The target is the bacterial addiction module toxin RelE.

Target sequence: MVRIFVQTLSYMKLLDEKNITGLQEMIEDIILKNPHAGDVIPGLGGLRKLRVADPNRKKGKRGGLRILYLDVPKRELIYLIYLYGKDESENISNDVKKRIFTLVKAIKGE

Starting nanobody, numbered sequentially along the chain: QVQLVESGGGLVRTGGSLRLSCAASGSGSDAGIGKWYRQAPGLQREWIATIFPDGEVLYASSVEGRFTGSRENEETVYLYLNNLEPEDTAVYYCEVVSFLTFRAYWGQGTQVTVSS

Predicted starting complex, target first:
Amino acid sequence: MVRIFVQTLSYMKLLDEKNITGLQEMIEDIILKNPHAGDVIPGLGGLRKLRVADPNRKKGKRGGLRILYLDVPKRELIYLIYLYGKDESENISNDVKKRIFTLVKAIKGE
Amino acid sequence: QVQLVESGGGLVRTGGSLRLSCAASGSGSDAGIGKWYRQAPGLQREWIATIFPDGEVLYASSVEGRFTGSRENEETVYLYLNNLEPEDTAVYYCEVVSFLTFRAYWGQGTQVTVSS
């Protein structure tokens, strides 16, 4: 299976802020093995939320990362759209959801 | 604040060609998804083309084969209008959906008039 990852500028900034060596490679490996690994978020055009362990977290600590991505199989692309920590929120704000949905619609040609 | 400026519209005869451009200005430019629309008086705005950051372009069936979209850089997209017909008369709009803010930004539009 072939996919090319497209990172939004917002995702790239959030990824850099985590400062975790090898995080992008880990995210890509998980999604390439199963593009449907993340759960579909209702109402956001097929946007998926992937939960990954923070590789810098010590055993026994709660926490993890959430990656928002869109699989576009017809174009062989995966858009990596947003990233946040579980400590920040289990769910993103409605404002962020609305803005992400604007991008999802643009990606899909809607 | 991103500002978009369309240009290149004008009056042409049937069968003629125009090149429309859309340039972003203002705060730092970003890679985004560029889109072209048009709206004739009394009609709904019609999607024409989507220009993706990787250079792929999707077209509405009404213009496929006659119109060509392209991206010169992260700040400028073009729409080449060929074999124009009177039905192509409209105001042509550029939209960019930012990869940084995820907001849609619109230009003011450029008039294209095709005479018979």

All structures and binding outcomes here come from a model, and none has been measured.

The first variant, Phe52→Leu in the binder's CDR2, is predicted to be strongly unfavorable for binding. Phenylalanine rests against the target's Arg75 and Ile107, while leucine reaches only Ile107. A flat aromatic ring is a good partner for arginine, which may explain the loss. The starting design remains the current lead.

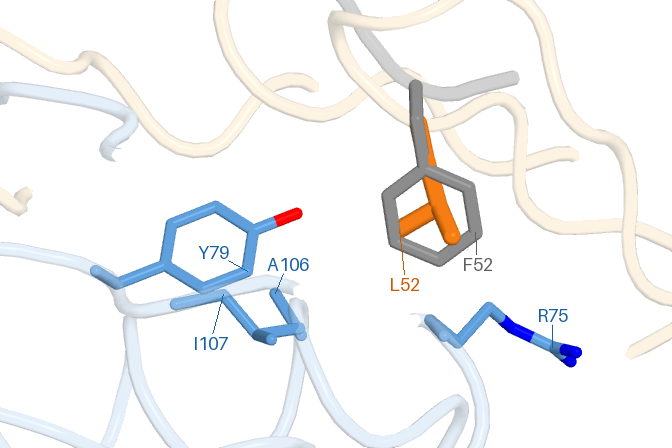
Phe52→Leu beside the target's Arg75 and Ile107, with the old side chain in gray, the new one in orange and target residues in blue. Only one of the repeated predictions is pictured each time, with dashes for its possible hydrogen bonds; only those that persist from model to model count as bonds in the text.

For the Phe99→Met variant in CDR3, we'd expect stronger binding than the current lead's. Methionine keeps the backbone hydrogen bonds to the target's Leu9 and Ser10 and the packing on Thr8 and Leu9, but gives up Val6, Tyr79 and Leu103. Elsewhere, the binder's Lys35 meets the target's Ala106, and its Trp47 hydrogen-bonds to the target's Gly109 backbone. A slimmer side chain may let the whole binder settle better. This becomes the current lead.

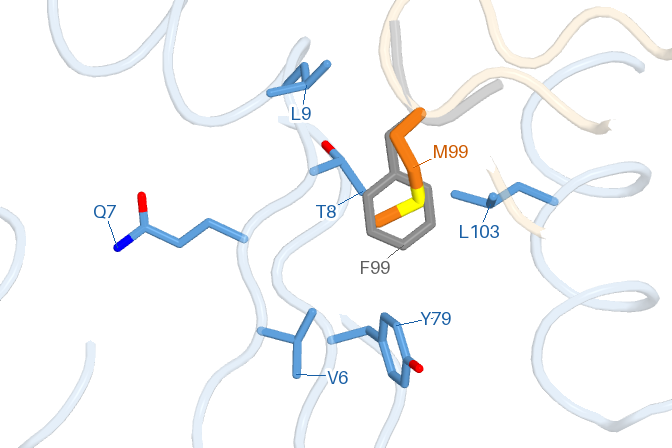
Phe99→Met with the target's Val6, Thr8, Leu9, Tyr79 and Leu103.

When it comes to Lys35→Asp in CDR1 with Val97→Phe in CDR3, predicted binding gets much worse. The model finds no convincing way to dock this variant. Lysine touched the target's Ala106 and hydrogen-bonded to its Glu110 backbone, while valine sat against Thr102, Leu103 and Ala106. Either the charge reversal or a bulky ring against that helix could be responsible.

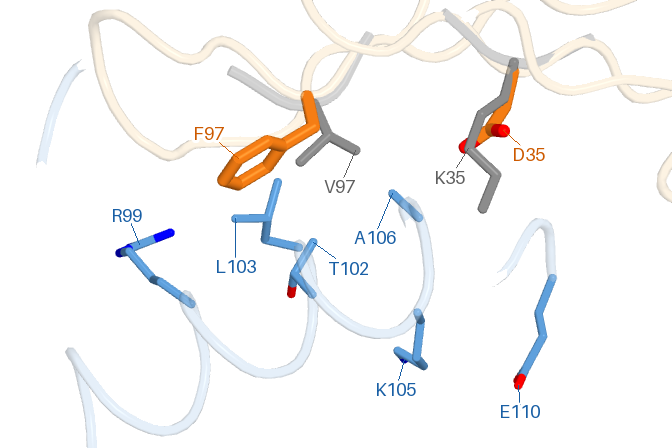
Lys35→Asp and Val97→Phe, overlaid on the earlier pose near the target's Thr102, Leu103, Ala106 and Glu110.

The model places Phe52→Arg with Leu100→His in CDR3 far below the current lead. No reliable bound arrangement emerges. Arginine would bring a positive charge next to the target's Arg75, and histidine replaces a greasy contact with the target's Leu9 by a more polar ring. Their effects can't be separated.

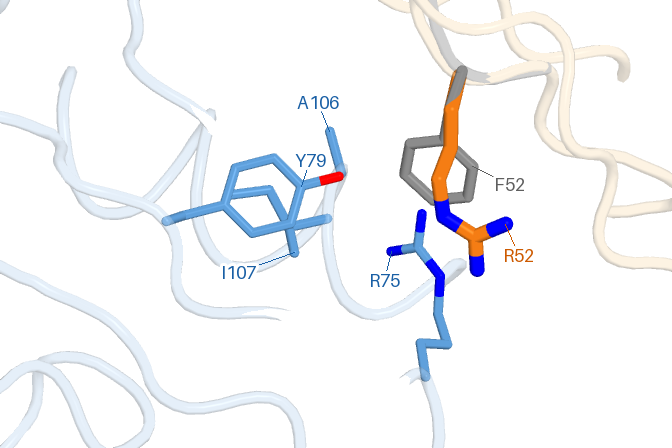
Phe52→Arg, overlaid on the earlier pose near the target's Arg75 and Ile107.

With Gly34→Ala in CDR1 and Leu58→Glu in CDR2, the binder is predicted to outperform the current lead. Position 34 has no consistent target contact either way. Leu58 grazed the target's Arg75 and residues 107 to 109, whereas glutamate grazes only Arg75. The binder's Ile33 gains the target's Leu103 and its Met99 gains Tyr79, while its Trp47 lets go of Gly109. Alanine may stiffen the backbone, and glutamate may complement the arginine's charge, but neither is tested alone. Both edits carry forward.

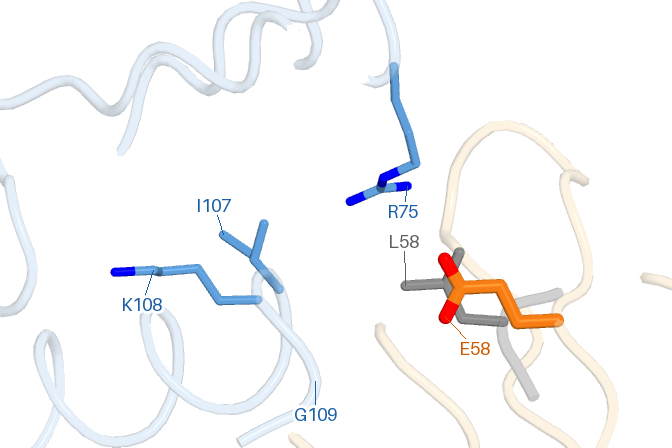
Leu58→Glu with the target's Arg75, Ile107, Lys108 and Gly109.

Met99→Leu is predicted to be neutral for binding. Leucine loses the target's Tyr79 but preserves the packing on Thr8 and Leu9 and the backbone hydrogen bonds. A medium-sized, nonaromatic hydrophobic side chain seems sufficient here. Methionine stays.

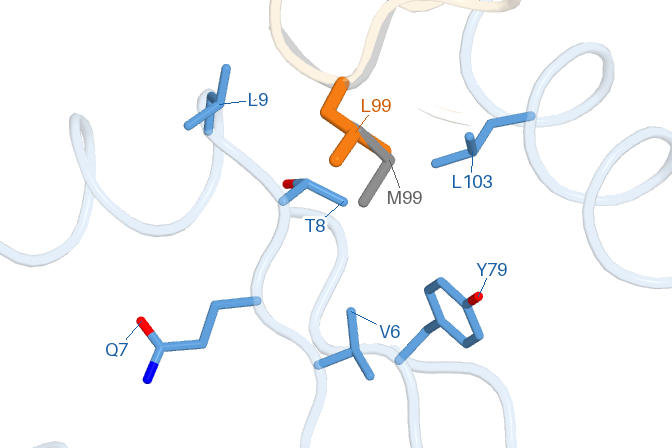
Met99→Leu with the target's Thr8, Leu9 and Tyr79.

For Val97→Tyr with Phe102→Tyr, both in CDR3, we'd expect much weaker binding than the current lead's. The model cannot place this variant with confidence. The binder's Phe102 was nestled among the target's Thr8, Ser10, Ile81, Arg99, Ile100 and Leu103, where an added hydroxyl may be hard to bury. Position 97 also receives a large ring again, which could crowd the target's helix. Either edit might account for the drop.

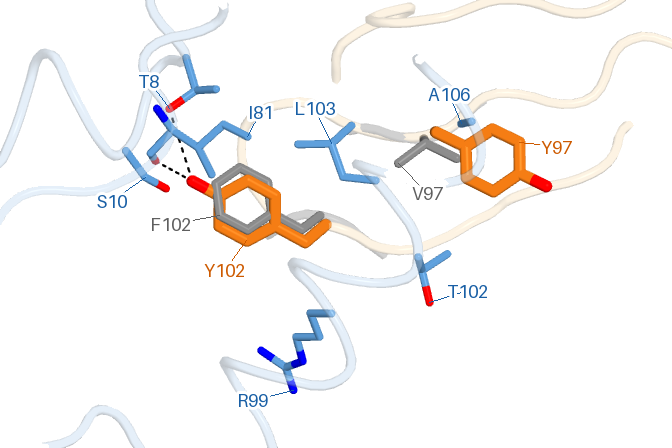
Val97→Tyr and Phe102→Tyr with the target's Thr8, Ser10, Ile81, Arg99, Thr102, Leu103 and Ala106.

With Arg103→Tyr in CDR3, predicted binding stays about where it was. Both side chains lie against the target's Arg99. Tyrosine removes a close pairing of positive charges, yet brings no clear benefit, so that repulsion may cost little. Arginine is kept.

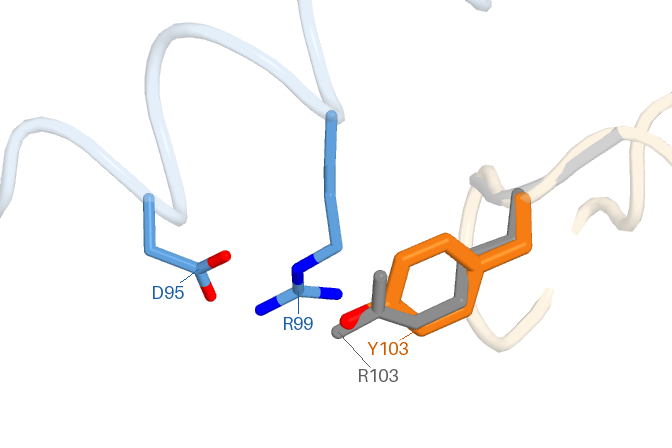
Arg103→Tyr with the target's Asp95 and Arg99.

Modelling puts Ile33→Trp with Lys35→Ser, both in CDR1, far below the current lead. There is no trustworthy docked structure to inspect. Isoleucine fitted against the target's Leu103, Ala106 and Ile107, while lysine only brushed Ala106. Tryptophan may be too large for that surface, though the serine could contribute too.

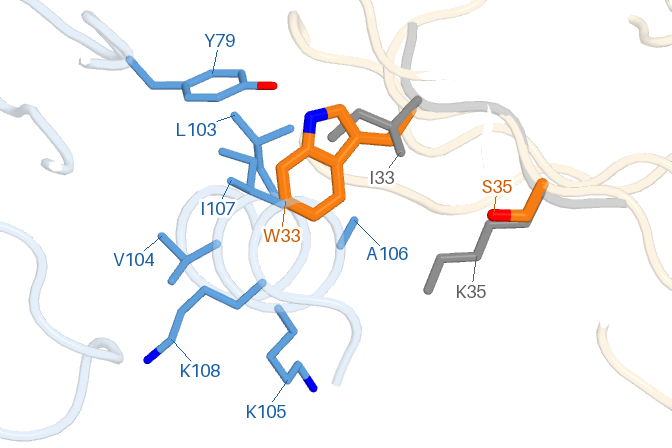
Ile33→Trp and Lys35→Ser, overlaid on the earlier pose near the target's Leu103, Ala106 and Ile107.

Given Pro53→Phe in CDR2, the binder is expected to outperform the current lead. Proline only skimmed the target's Val6 and Tyr79, but phenylalanine packs against its Leu9. Covering that hydrophobic side chain plausibly outweighs the contact lost between the binder's Ile33 and the target's Leu103. This variant becomes the current lead.

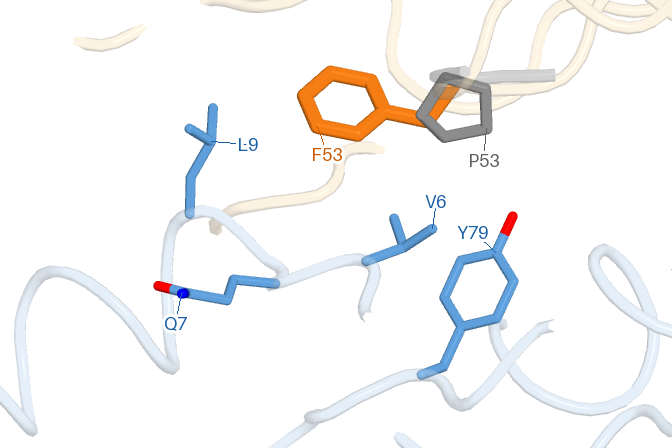
Pro53→Phe with the target's Val6, Leu9 and Tyr79.

Ile33→Val with Leu100→Thr is predicted to be unfavorable for binding. Valine keeps the target's Ala106 but loses Ile107, and threonine hardly reaches Leu9 and Ser10, where leucine packed. The binder's Phe52 and Met99 pick up the target's Gly109 and Leu103, respectively, but this apparently doesn't make up for shortening two hydrophobic side chains.

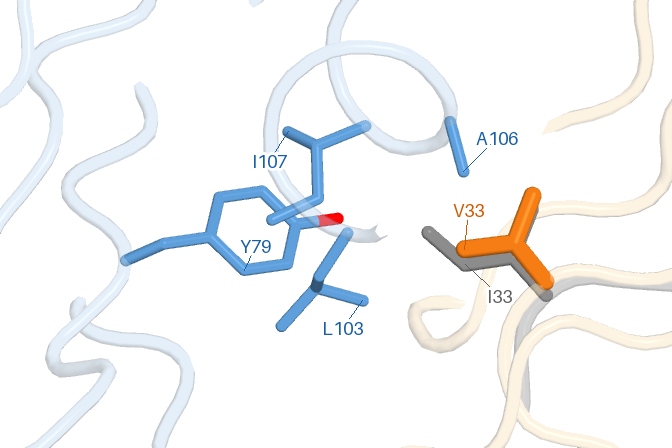
Ile33→Val with the target's Ala106 and Ile107.

For the Ile33→Ala and Arg103→Asn variant, we'd expect far weaker binding than the current lead's. Alanine also loses the target's Ile107. In the current lead, the binder's Arg103 forms a salt bridge with the target's Asp95, whereas asparagine has none and only grazes Arg99. The binder gains contacts with target residues 108 to 110, but its Phe53 comes off Leu9. That suggests a shifted fit, which can't be assigned to one edit.

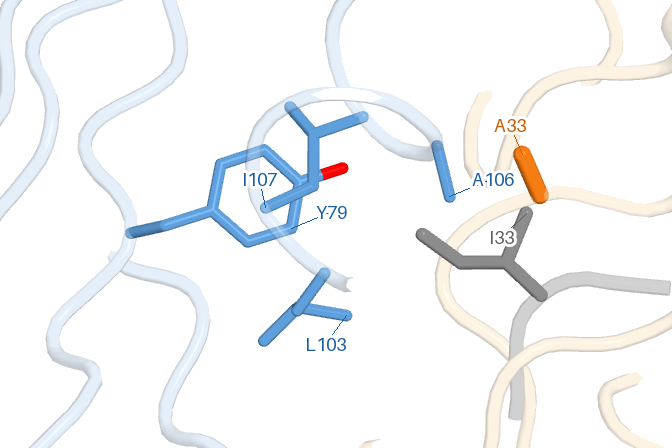
Ile33→Ala with the target's Leu103, Ala106 and Ile107.

When it comes to Glu56→Asp in CDR2, predicted binding is essentially unchanged. Glutamate packs against the target's Arg75 and forms a salt bridge with it, while the shorter aspartate makes only glancing contact. The bridge seems dispensable, at least with a negative charge still nearby. Glutamate stays.

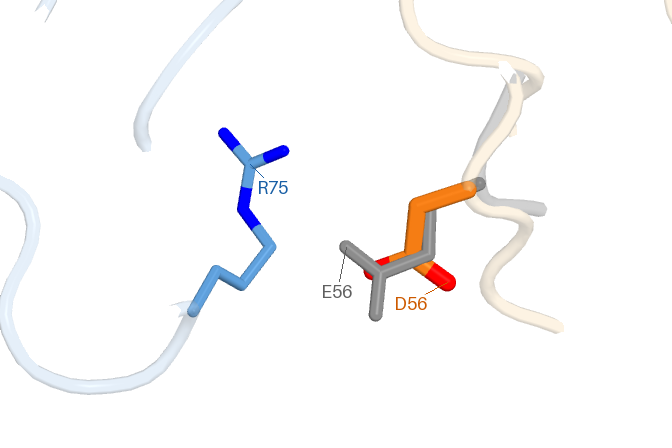
Glu56→Asp with the target's Arg75.

The prediction for Phe53→Glu falls below the current lead. Glutamate leaves the target's Leu9, packs on Val6 and Tyr79 instead, and hydrogen-bonds to Tyr79. A charged group is costly to shield from water, and the new bond probably doesn't repay both that cost and the lost hydrophobic contact.

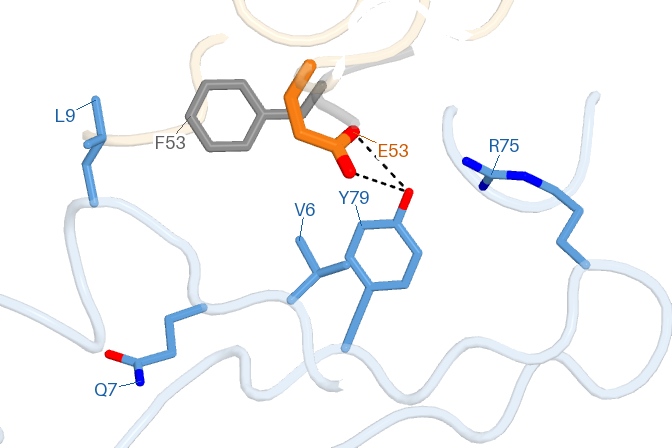
Phe53→Glu with the target's Val6, Leu9 and Tyr79.

With Ile33→Tyr, the binder is predicted to underperform the current lead by a wide margin. Tyrosine still touches the target's Ala106 and Ile107, so the local contacts don't explain the drop. Farther away, the binder's Met99 gains the target's Leu103, and its Arg103 loses the salt bridge to Asp95. The larger ring may be nudging the binder out of position.

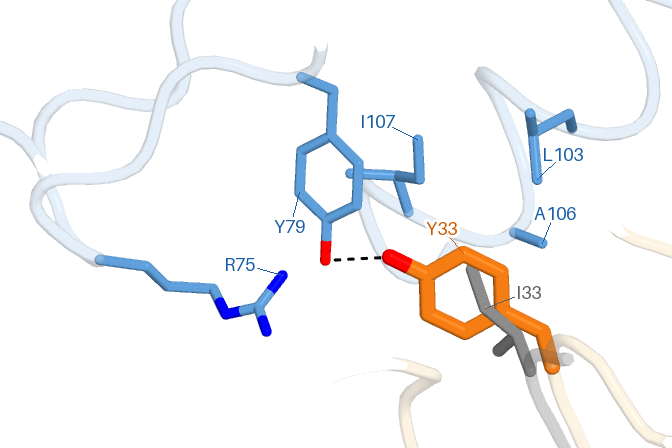
Ile33→Tyr with the target's Leu103, Ala106 and Ile107.

Asp30→Gly in CDR1 is predicted to be highly unfavorable for binding. Aspartate packs against the target's Leu9, which glycine scarcely touches. The binder's Phe53 and Met99 also lose their packing on Leu9, with Phe53 moving to the target's Val6. Glycine's flexibility may loosen the loop and unsettle this whole cluster.

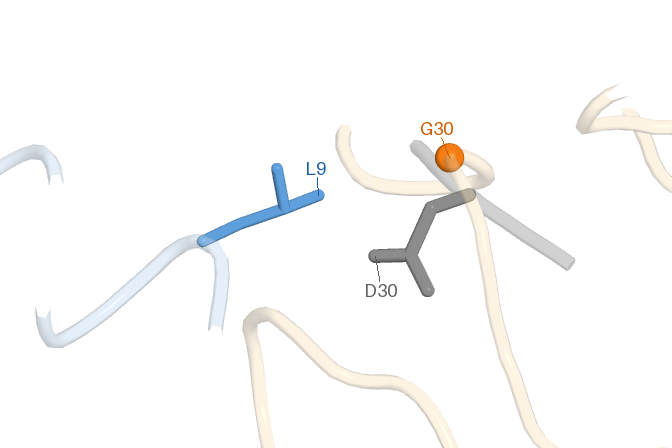
Asp30→Gly with the target's Leu9.

The best design overall carries Gly34→Ala, Pro53→Phe, Leu58→Glu and Phe99→Met. It is predicted to bind far better than the starting nanobody, and its interface is modelled with confidence.

Final sequence: QVQLVESGGGLVRTGGSLRLSCAASGSGSDAGIAKWYRQAPGLQREWIATIFFDGEVEYASSVEGRFTGSRENEETVYLYLNNLEPEDTAVYYCEVVSMLTFRAYWGQGTQVTVSS

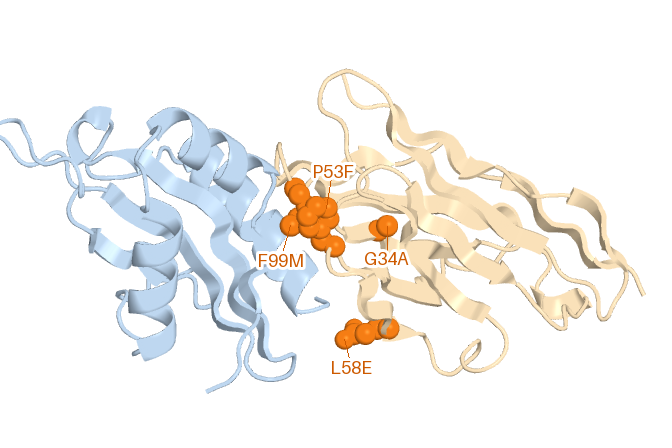
The final complex, with the target in pale blue, the binder in pale orange and side chains that differ from the start as orange spheres.

The predictions favor a binder that surrounds the target's Leu9, using Asp30, a hydrophobic Phe53, Leu100 and either methionine or leucine at 99, whose backbone pairs with the target's Leu9 and Ser10. Against the target's helix from Arg99 to Ile107, they favor keeping the binder's Ile33, Val97 and Phe102, although the last two were only changed alongside other edits. Near the target's Arg75, they favor the aromatic Phe52, accept either acidic residue at 56, and prefer Glu58 paired with Ala34. Binder position 103 tolerates tyrosine as well as arginine, at least in the design where it was tried.

The changes to avoid are glycine at 30, leucine at 52 and glutamate at 53. Every variant that enlarged or shrank Ile33, or put a ring at 97, was also predicted to bind worse, so the target's helix appears to want compact, branched hydrophobic side chains that fit it closely.